The binder, a nanobody, covered a mostly helical surface of a LYR motif-containing protein from a flowering plant (Magnoliopsida). Leucine, isoleucine, phenylalanine and alanine side chains made much of this surface nonpolar, while acidic and other polar residues offered partners for salt bridges and hydrogen bonds. All structures and binding outcomes described here came from computation, and none from experiment.

Target sequence: MAKGSGLIWATAEDLARNRPVVLSLYRQILRALNSPELPLGHAARLAKKAECRAIFIFGAEERSLHNIRDLVEAARHTLGLLNRGRLP

Starting nanobody sequence: QVQLVESGGGVVQPGRSLRLSCAASGFTHLKLYNGWYRQAPGKQRELVARIYSLLGFTNYADSVKGRFTISRDNSKNTMYLQMNSLKPEDTAVYYCAAKLFRSNPPDGAYWGQGTQVTVSS

Predicted starting complex, target first:
Amino acid sequence: MAKGSGLIWATAEDLARNRPVVLSLYRQILRALNSPELPLGHAARLAKKAECRAIFIFGAEERSLHNIRDLVEAARHTLGLLNRGRLP
Amino acid sequence: QVQLVESGGGVVQPGRSLRLSCAASGFTHLKLYNGWYRQAPGKQRELVARIYSLLGFTNYADSVKGRFTISRDNSKNTMYLQMNSLKPEDTAVYYCAAKLFRSNPPDGAYWGQGTQVTVSS
Repeated sequence: MAKGSGLIWATAEDLARNRPVVLSLYRQILRALNSPELPLGHAARLAKKAECRAIFIFGAEERSLHNIRDLVEAARHTLGLLNRGRLP
Repeated sequence: QVQLVESGGGVVQPGRSLRLSCAASGFTHLKLYNGWYRQAPGKQRELVARIYSLLGFTNYADSVKGRFTISRDNSKNTMYLQMNSLKPEDTAVYYCAAKLFRSNPPDGAYWGQGTQVTVSS
């Protein structure tokens, strides 16, 4: 137990609550990357999907509430921009 | 051992530009984001700019939008902050930061030692 660390470790209930949210955001981002409204060729779409998959694989094993919250925030920000046809 | 080193700070006149660099080494985990923060005397440290590993999207504090640009060169493990149209209000110590997946530092991020930026006439 890391008393005084400043980190909040996710409980089993925290993980159960957040897992559907993270998976939904992941699926929505992958779908958004397929949109013909994005100026991306086929190879670029595959590369960006692979990059996205790698991030969410690591995120699925995250146990810090701070890090889980930051991943959700980053994913929501990303999805919002993709849905508006924005690339980084 | 994780290390972040800032450079490029200095004293400049209002309206001028500076480019800050942050060299990174020793990282063994995937980054969630890199960022620039600043702290003026007597004030709390505040976010300036963040670049996410997720597809490379960025986020800026309202006070710097349109003037500052965060970027990175992954081949050099270096992040940059281009600061244009500098104002006296931008005077602060600027810190680079990295948030890693599965990291356990006390505040959830790794920090550099800071570089002073002073904007005065």

Residues were numbered sequentially along each chain, without an antibody numbering scheme. All three binding loops of the nanobody met the target, CDR1 through L30 and L32, CDR2 through Y52, L54, L55, F57 and T58, and CDR3 through K99 to R102. Each variant was made from and compared with the parent sequence, meaning the best design up to that point.

## Variant 1: H29S and D107T

Combining H29S in CDR1 with D107T in CDR3 gave a better predicted binder. Position 29 had no lasting contact with the target as either residue. D107 had none either, but T107 rested against target I8 and H66, plausibly helped by its methyl group and lack of charge. Elsewhere, binder Y33 met target D70, and binder R50 formed a salt bridge with target E73. Neither mutation could be credited alone, and both entered the parent sequence.

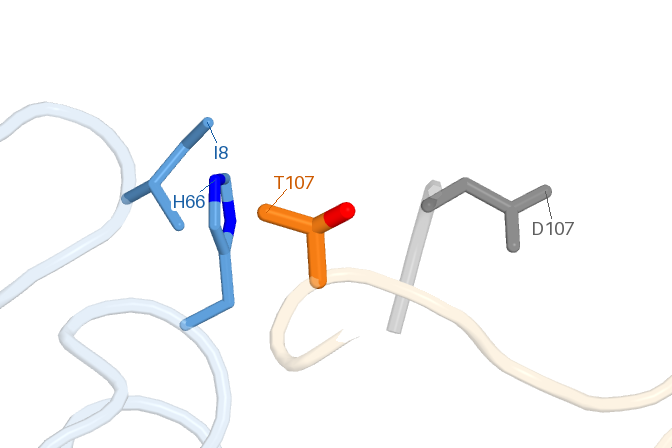
D107T, with the old binder laid onto the new pose, the old side chain in gray, the new one in orange, and target I8 and H66 in blue. Here and below, any dashes link polar atoms that lie close in one sampled model; a bond that most other predictions lack is treated as absent in the text.

## Variant 2: S53H

Computed binding went down sharply with S53H in CDR2. The serine had only grazed target I55, and the histidine brushed both E51 and I55, while binder Y33 lost its contact with target D70. An imidazole ring may have been too bulky beside the interface residues of this loop, although such light contacts did not explain the size of the loss. Serine was retained.

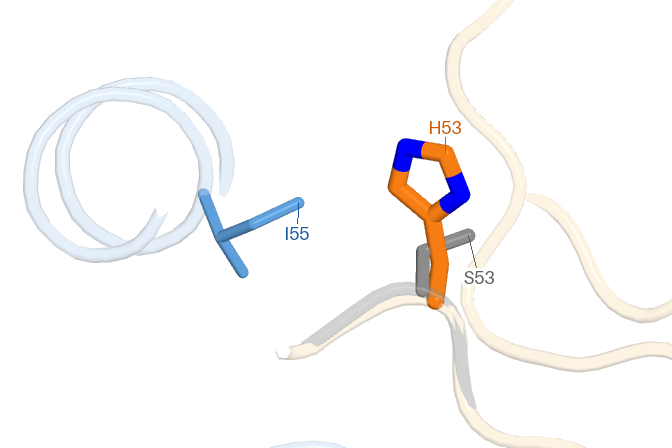
S53H beside target I55.

## Variant 3: L55M and K99Q

The variant carrying L55M in CDR2 and K99Q in CDR3 was a much poorer predicted binder. It could not be placed reliably on the target, so its contacts were unknown. In the parent sequence, L55 lay against target L33 and K48, while K99 hydrogen-bonded to target N67 and paired with D70. Losing the branched shape of leucine, the charge of lysine, or both could have been responsible. Neither mutation was kept.

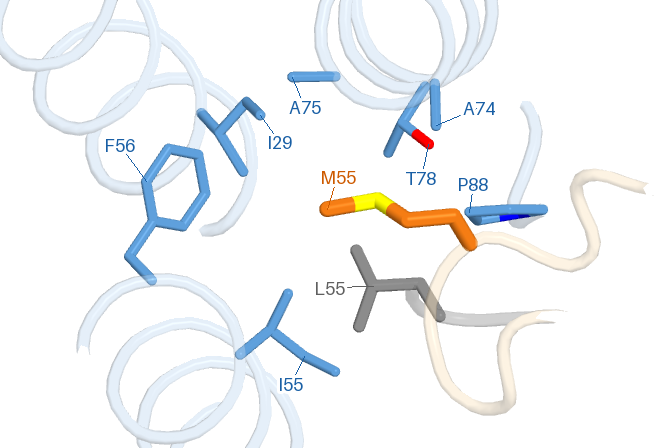
L55M with target I29, I55, F56, A74, A75, T78 and P88.

## Variant 4: K31T and T107D

With K31T in CDR1 and T107D, which restored the starting aspartate in CDR3, computed binding went up. Position 31 made no persistent contact before or after, and position 107 gave up target I8 and H66. Nearby, binder S103 gained a backbone hydrogen bond to target N67 and binder N104 reached target L7, while binder P106 lost target W9 and S64.

This suggested that CDR3 had resettled, although the gain could not be assigned to either mutation. The contacts of T107 were evidently dispensable in this setting. The variant became the parent sequence.

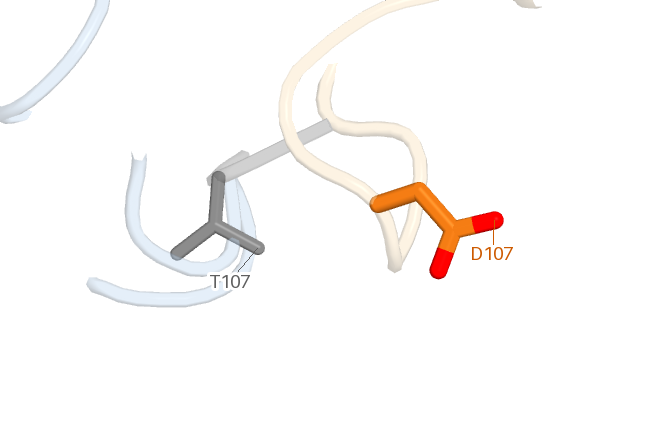
T107D, with the old binder laid onto the new pose and no target residue near enough to draw.

## Variant 5: L30M

L30M in CDR1 left computed binding essentially unchanged. Methionine lay against target I55 and F58, just as leucine had. This nonpolar patch appeared to accept either of two hydrophobic side chains of similar size, and the parent sequence kept leucine.

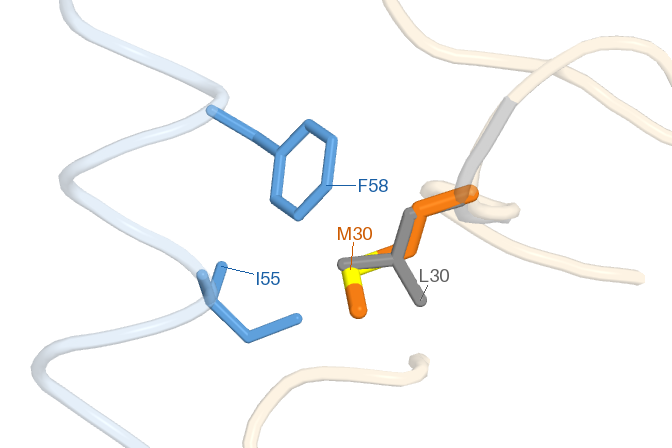
L30M beside target I55 and F58.

## Variant 6: S103Y and P105N

Two CDR3 mutations, S103Y and P105N, together made a poorer predicted binder. Y103 leaned on target R63 but lacked the backbone hydrogen bond that S103 had made to target N67. N105 skimmed target W9 and N67, where proline had made no stable contact.

The effects spread along the loop. Binder R102 lost its packing against target F58 and its salt bridge to E61, and binder N104 left target L7. In exchange, binder K99 packed against target N67, and binder P106 regained target W9 and S64. Adding a large ring while removing a rigid proline may have favored a less suitable loop shape. Both mutations were dropped.

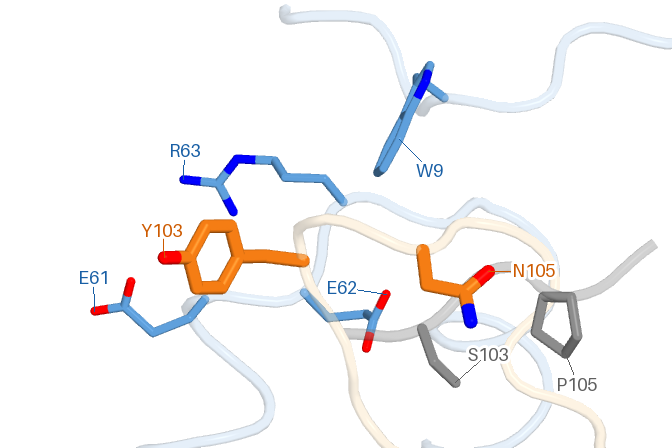
S103Y and P105N near target W9, E61, E62 and R63, with the old binder laid onto the new pose.

## Variant 7: L55F and F57A

Pairing L55F with F57A in CDR2 sent computed binding far down. F55 kept the leucine's contacts with target L33 and K48 and also reached I29, E51, C52, T78 and P88. F57 had spread across target T78, L81, L82, R86, L87 and P88, of which alanine retained only P88. Binder L54 also lost target F56 and A75.

The new ring may have displaced its neighbor while the alanine left nonpolar surface uncovered, but this pair could not separate the two effects. The parent sequence stood.

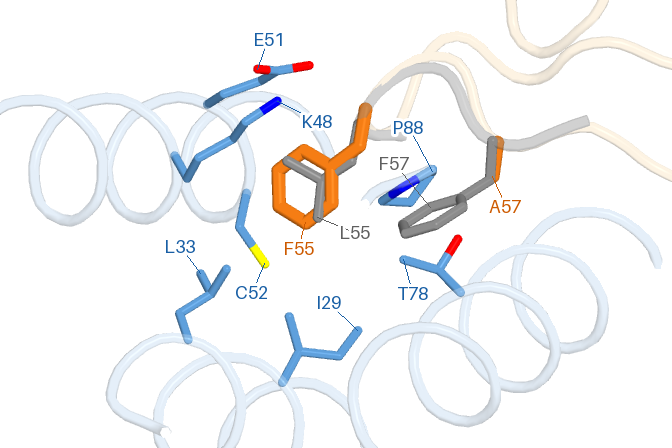
L55F and F57A with target I29, L33, K48, E51, C52, T78 and P88.

## Variant 8: F57W

The single CDR2 mutation F57W produced a better predicted binder. Tryptophan kept target P88 and traded the other partners of phenylalanine for A74 and H77. Binder L54 gained target A74, and binder L55 gained target T78. Farther away, binder L32 moved from target D70 to N67, and binder Y33 and R50 lost their contacts with target D70 and E73, respectively.

The broad indole ring probably fitted the helix face well and helped seat the adjacent leucines, even though it touched fewer residues. W57 was carried into the parent sequence.

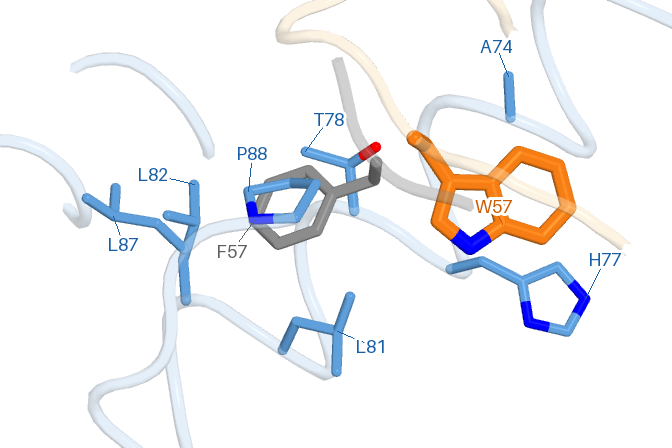
F57W with target A74, H77, T78, L81, L82, L87 and P88.

## Variant 9: N34M

Computed binding held level when N34M was introduced in CDR1. Neither asparagine nor methionine engaged the target consistently, which probably explained why the change in polarity mattered so little. Asparagine stayed.

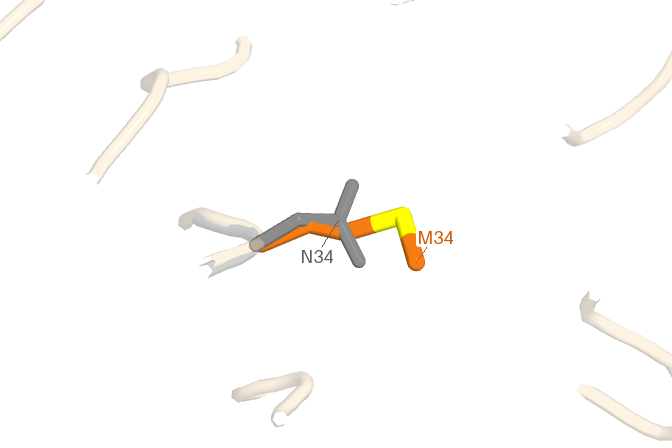
N34M, with no target residue close enough to be shown.

## Variant 10: L55F

Made alone, L55F yielded a far poorer predicted binder. Leucine had been nestled among target L33, K48, C52, T78 and P88, with a backbone hydrogen bond to E51. Phenylalanine preserved all of these and added packing against target I29 and E51, so no lost contact accounted for the result. A reasonable inference was that leucine already filled the available space and the larger, rigid ring crowded it. The parent sequence retained L55.

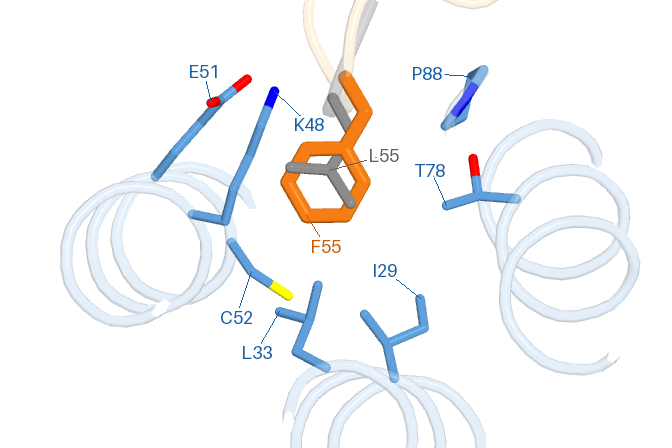
L55F among target I29, L33, K48, E51, C52, T78 and P88.

## Variant 11: L30I and L54R

When L30I in CDR1 accompanied L54R in CDR2, computed binding went down steeply. I30 kept target F58 but lost I55. L54 had sat against target I55, F56, A74 and A75, whereas arginine found no stable partner. The binder shifted on the target, and its L55 came away from target K48, C52 and T78.

Burying a charge among nonpolar side chains is costly, which made arginine the likelier cause, although the isoleucine could also have contributed. Neither mutation was adopted.

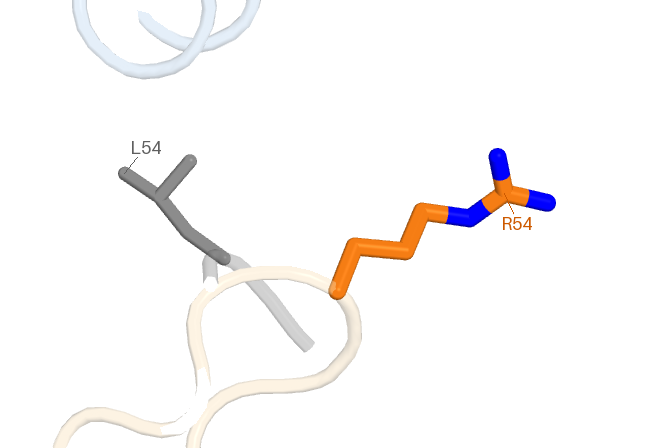
L54R, with the old binder laid onto the new pose and no target residue within drawing range.

## Variant 12: Y33N and W57Y

Y33N in CDR1 with W57Y in CDR2 made neither a better nor a poorer predicted binder. Position 33 only brushed target D70 in both forms. Y57 kept the tryptophan's contacts with target A74, H77 and P88 and added L81, suggesting that another aromatic ring could serve here. Binder L54 lost target A74, and binder K99 lost its hydrogen bond to target N67, at no evident net cost. The parent sequence was unchanged.

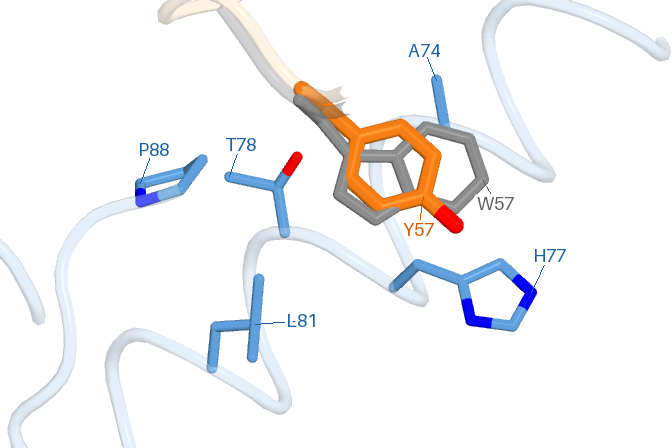
W57Y with target A74, H77, T78, L81 and P88.

## Variant 13: N104T

N104T in CDR3 made no appreciable difference to computed binding. In this parent sequence, N104 no longer held a steady contact with the target, and threonine formed none. A salt bridge appeared between binder R50 and target D70 without any clear benefit, and the mutation was not kept.

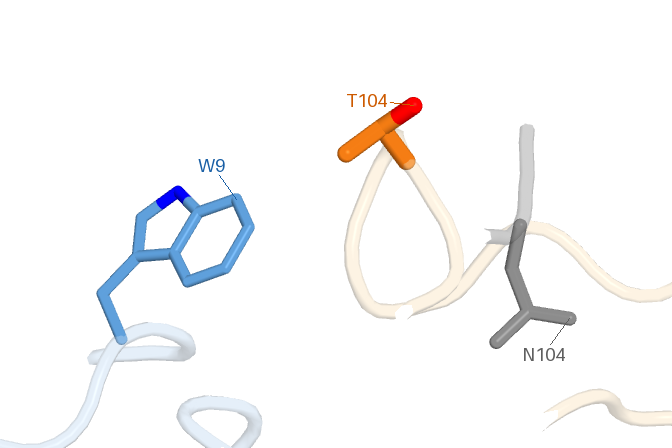
N104T near target W9, with the old binder laid onto the new pose.

## Variant 14: R102G and P106G

After the CDR3 mutations R102G and P106G, computed binding stayed about where it was. G102 lost the arginine's salt bridge to target E61 but preserved the backbone hydrogen bond to E62, which needed no side chain. Position 106 exchanged a glancing contact with target I8 for one with L7. The salt bridge appeared to be worth little, as is common for ion pairs that compete with water. The parent sequence kept R102 and P106.

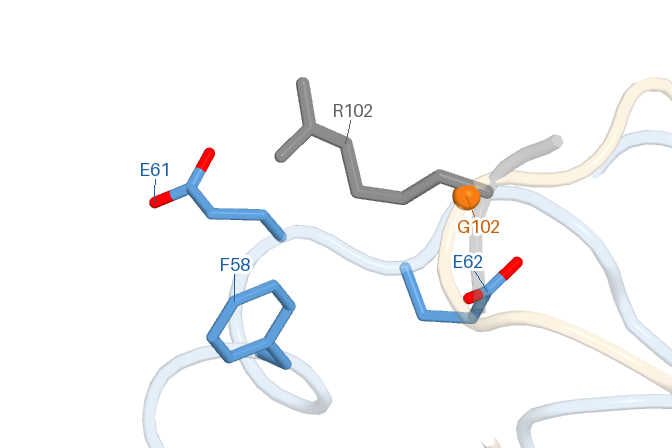
R102G with target F58, E61 and E62.

## Variant 15: N104H

The CDR3 variant N104H was about as good a predicted binder as the parent sequence. Histidine reached target W9 and S64, where asparagine had no regular partner. The added packing may have been too peripheral to matter, and asparagine was retained.

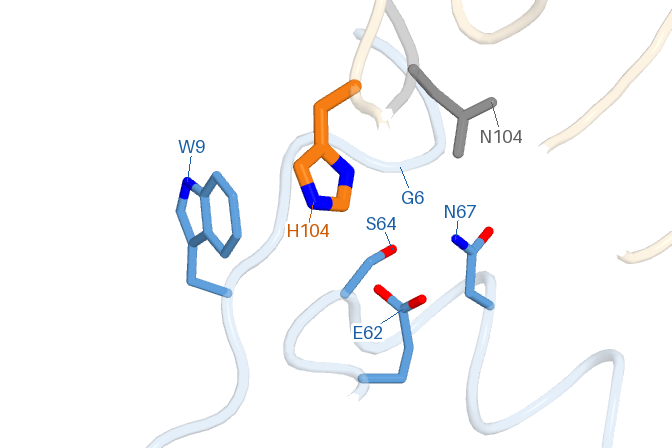
N104H with target G6, W9, E62, S64 and N67.

## Variant 16: L54R and F101Y

L54R in CDR2 together with F101Y in CDR3 gave a much poorer predicted binder. No trustworthy model of the complex emerged. In the parent sequence, L54 had contacted target I55, F56, A74 and A75, and F101 had covered target I55, F58, G59 and L71.

Both mutations thus put polar groups at positions that had faced nonpolar surface. The recurrence of a large loss with L54R pointed toward the arginine, but the effect of the tyrosine hydroxyl remained unknown. Both were set aside.

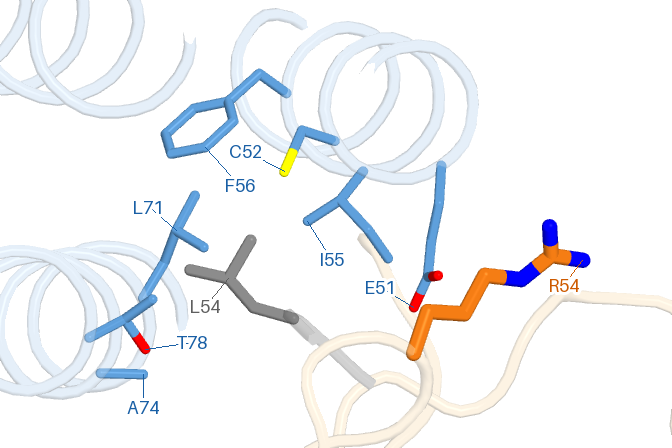
L54R, with the variant laid onto the earlier design's pose, among target E51, C52, I55, F56, L71, A74 and T78.

## The best design and what the target favored

Variant 8 was the best design overall and a far better predicted binder than the start. It differed from the starting sequence by H29S, K31T and F57W, and its interface was modelled with confidence.

Final nanobody sequence: QVQLVESGGGVVQPGRSLRLSCAASGFTSLTLYNGWYRQAPGKQRELVARIYSLLGWTNYADSVKGRFTISRDNSKNTMYLQMNSLKPEDTAVYYCAAKLFRSNPPDGAYWGQGTQVTVSS

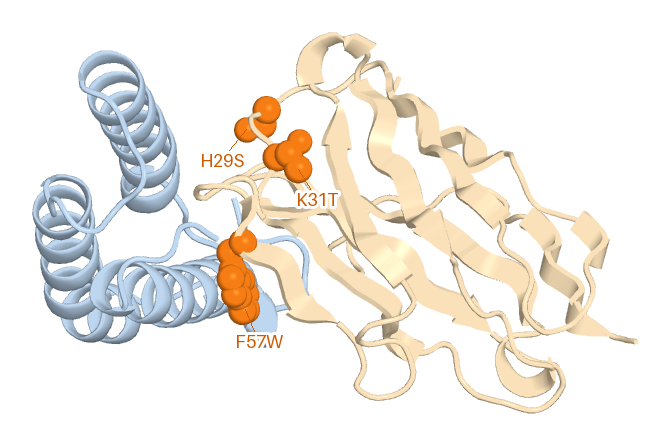
The whole final complex, with the target in pale blue, the binder in pale orange and the side chains that differ from the start as orange spheres.

The predictions favored a closely fitted hydrophobic interface centered on CDR2. Binder L54 covered target I55, F56, A74 and A75, and binder L55 fitted among target L33, K48, C52, T78 and P88. Binder position 57 suited an aromatic ring against target A74, H77 and P88, where tryptophan outperformed phenylalanine and tyrosine appeared comparable to tryptophan in a paired variant. Binder F101 and either leucine or methionine at position 30 covered the patch around target I55 and F58. Backbone hydrogen bonds from binder L100 and R102 to target N67 and E62 accompanied this packing, while binder positions 33, 34, 102, 104 and 106 tolerated the substitutions tried.

The predictions argued most directly against extra bulk in CDR2, as histidine at 53 or phenylalanine at 55. Arginine at 54 and alanine at 57 also looked unfavorable, although each was seen only alongside another mutation, and the pairs L55M with K99Q and S103Y with P105N were disfavored too. On this surface, computed binding appeared to depend more on the size and polarity of the central side chains than on how many residues they touched.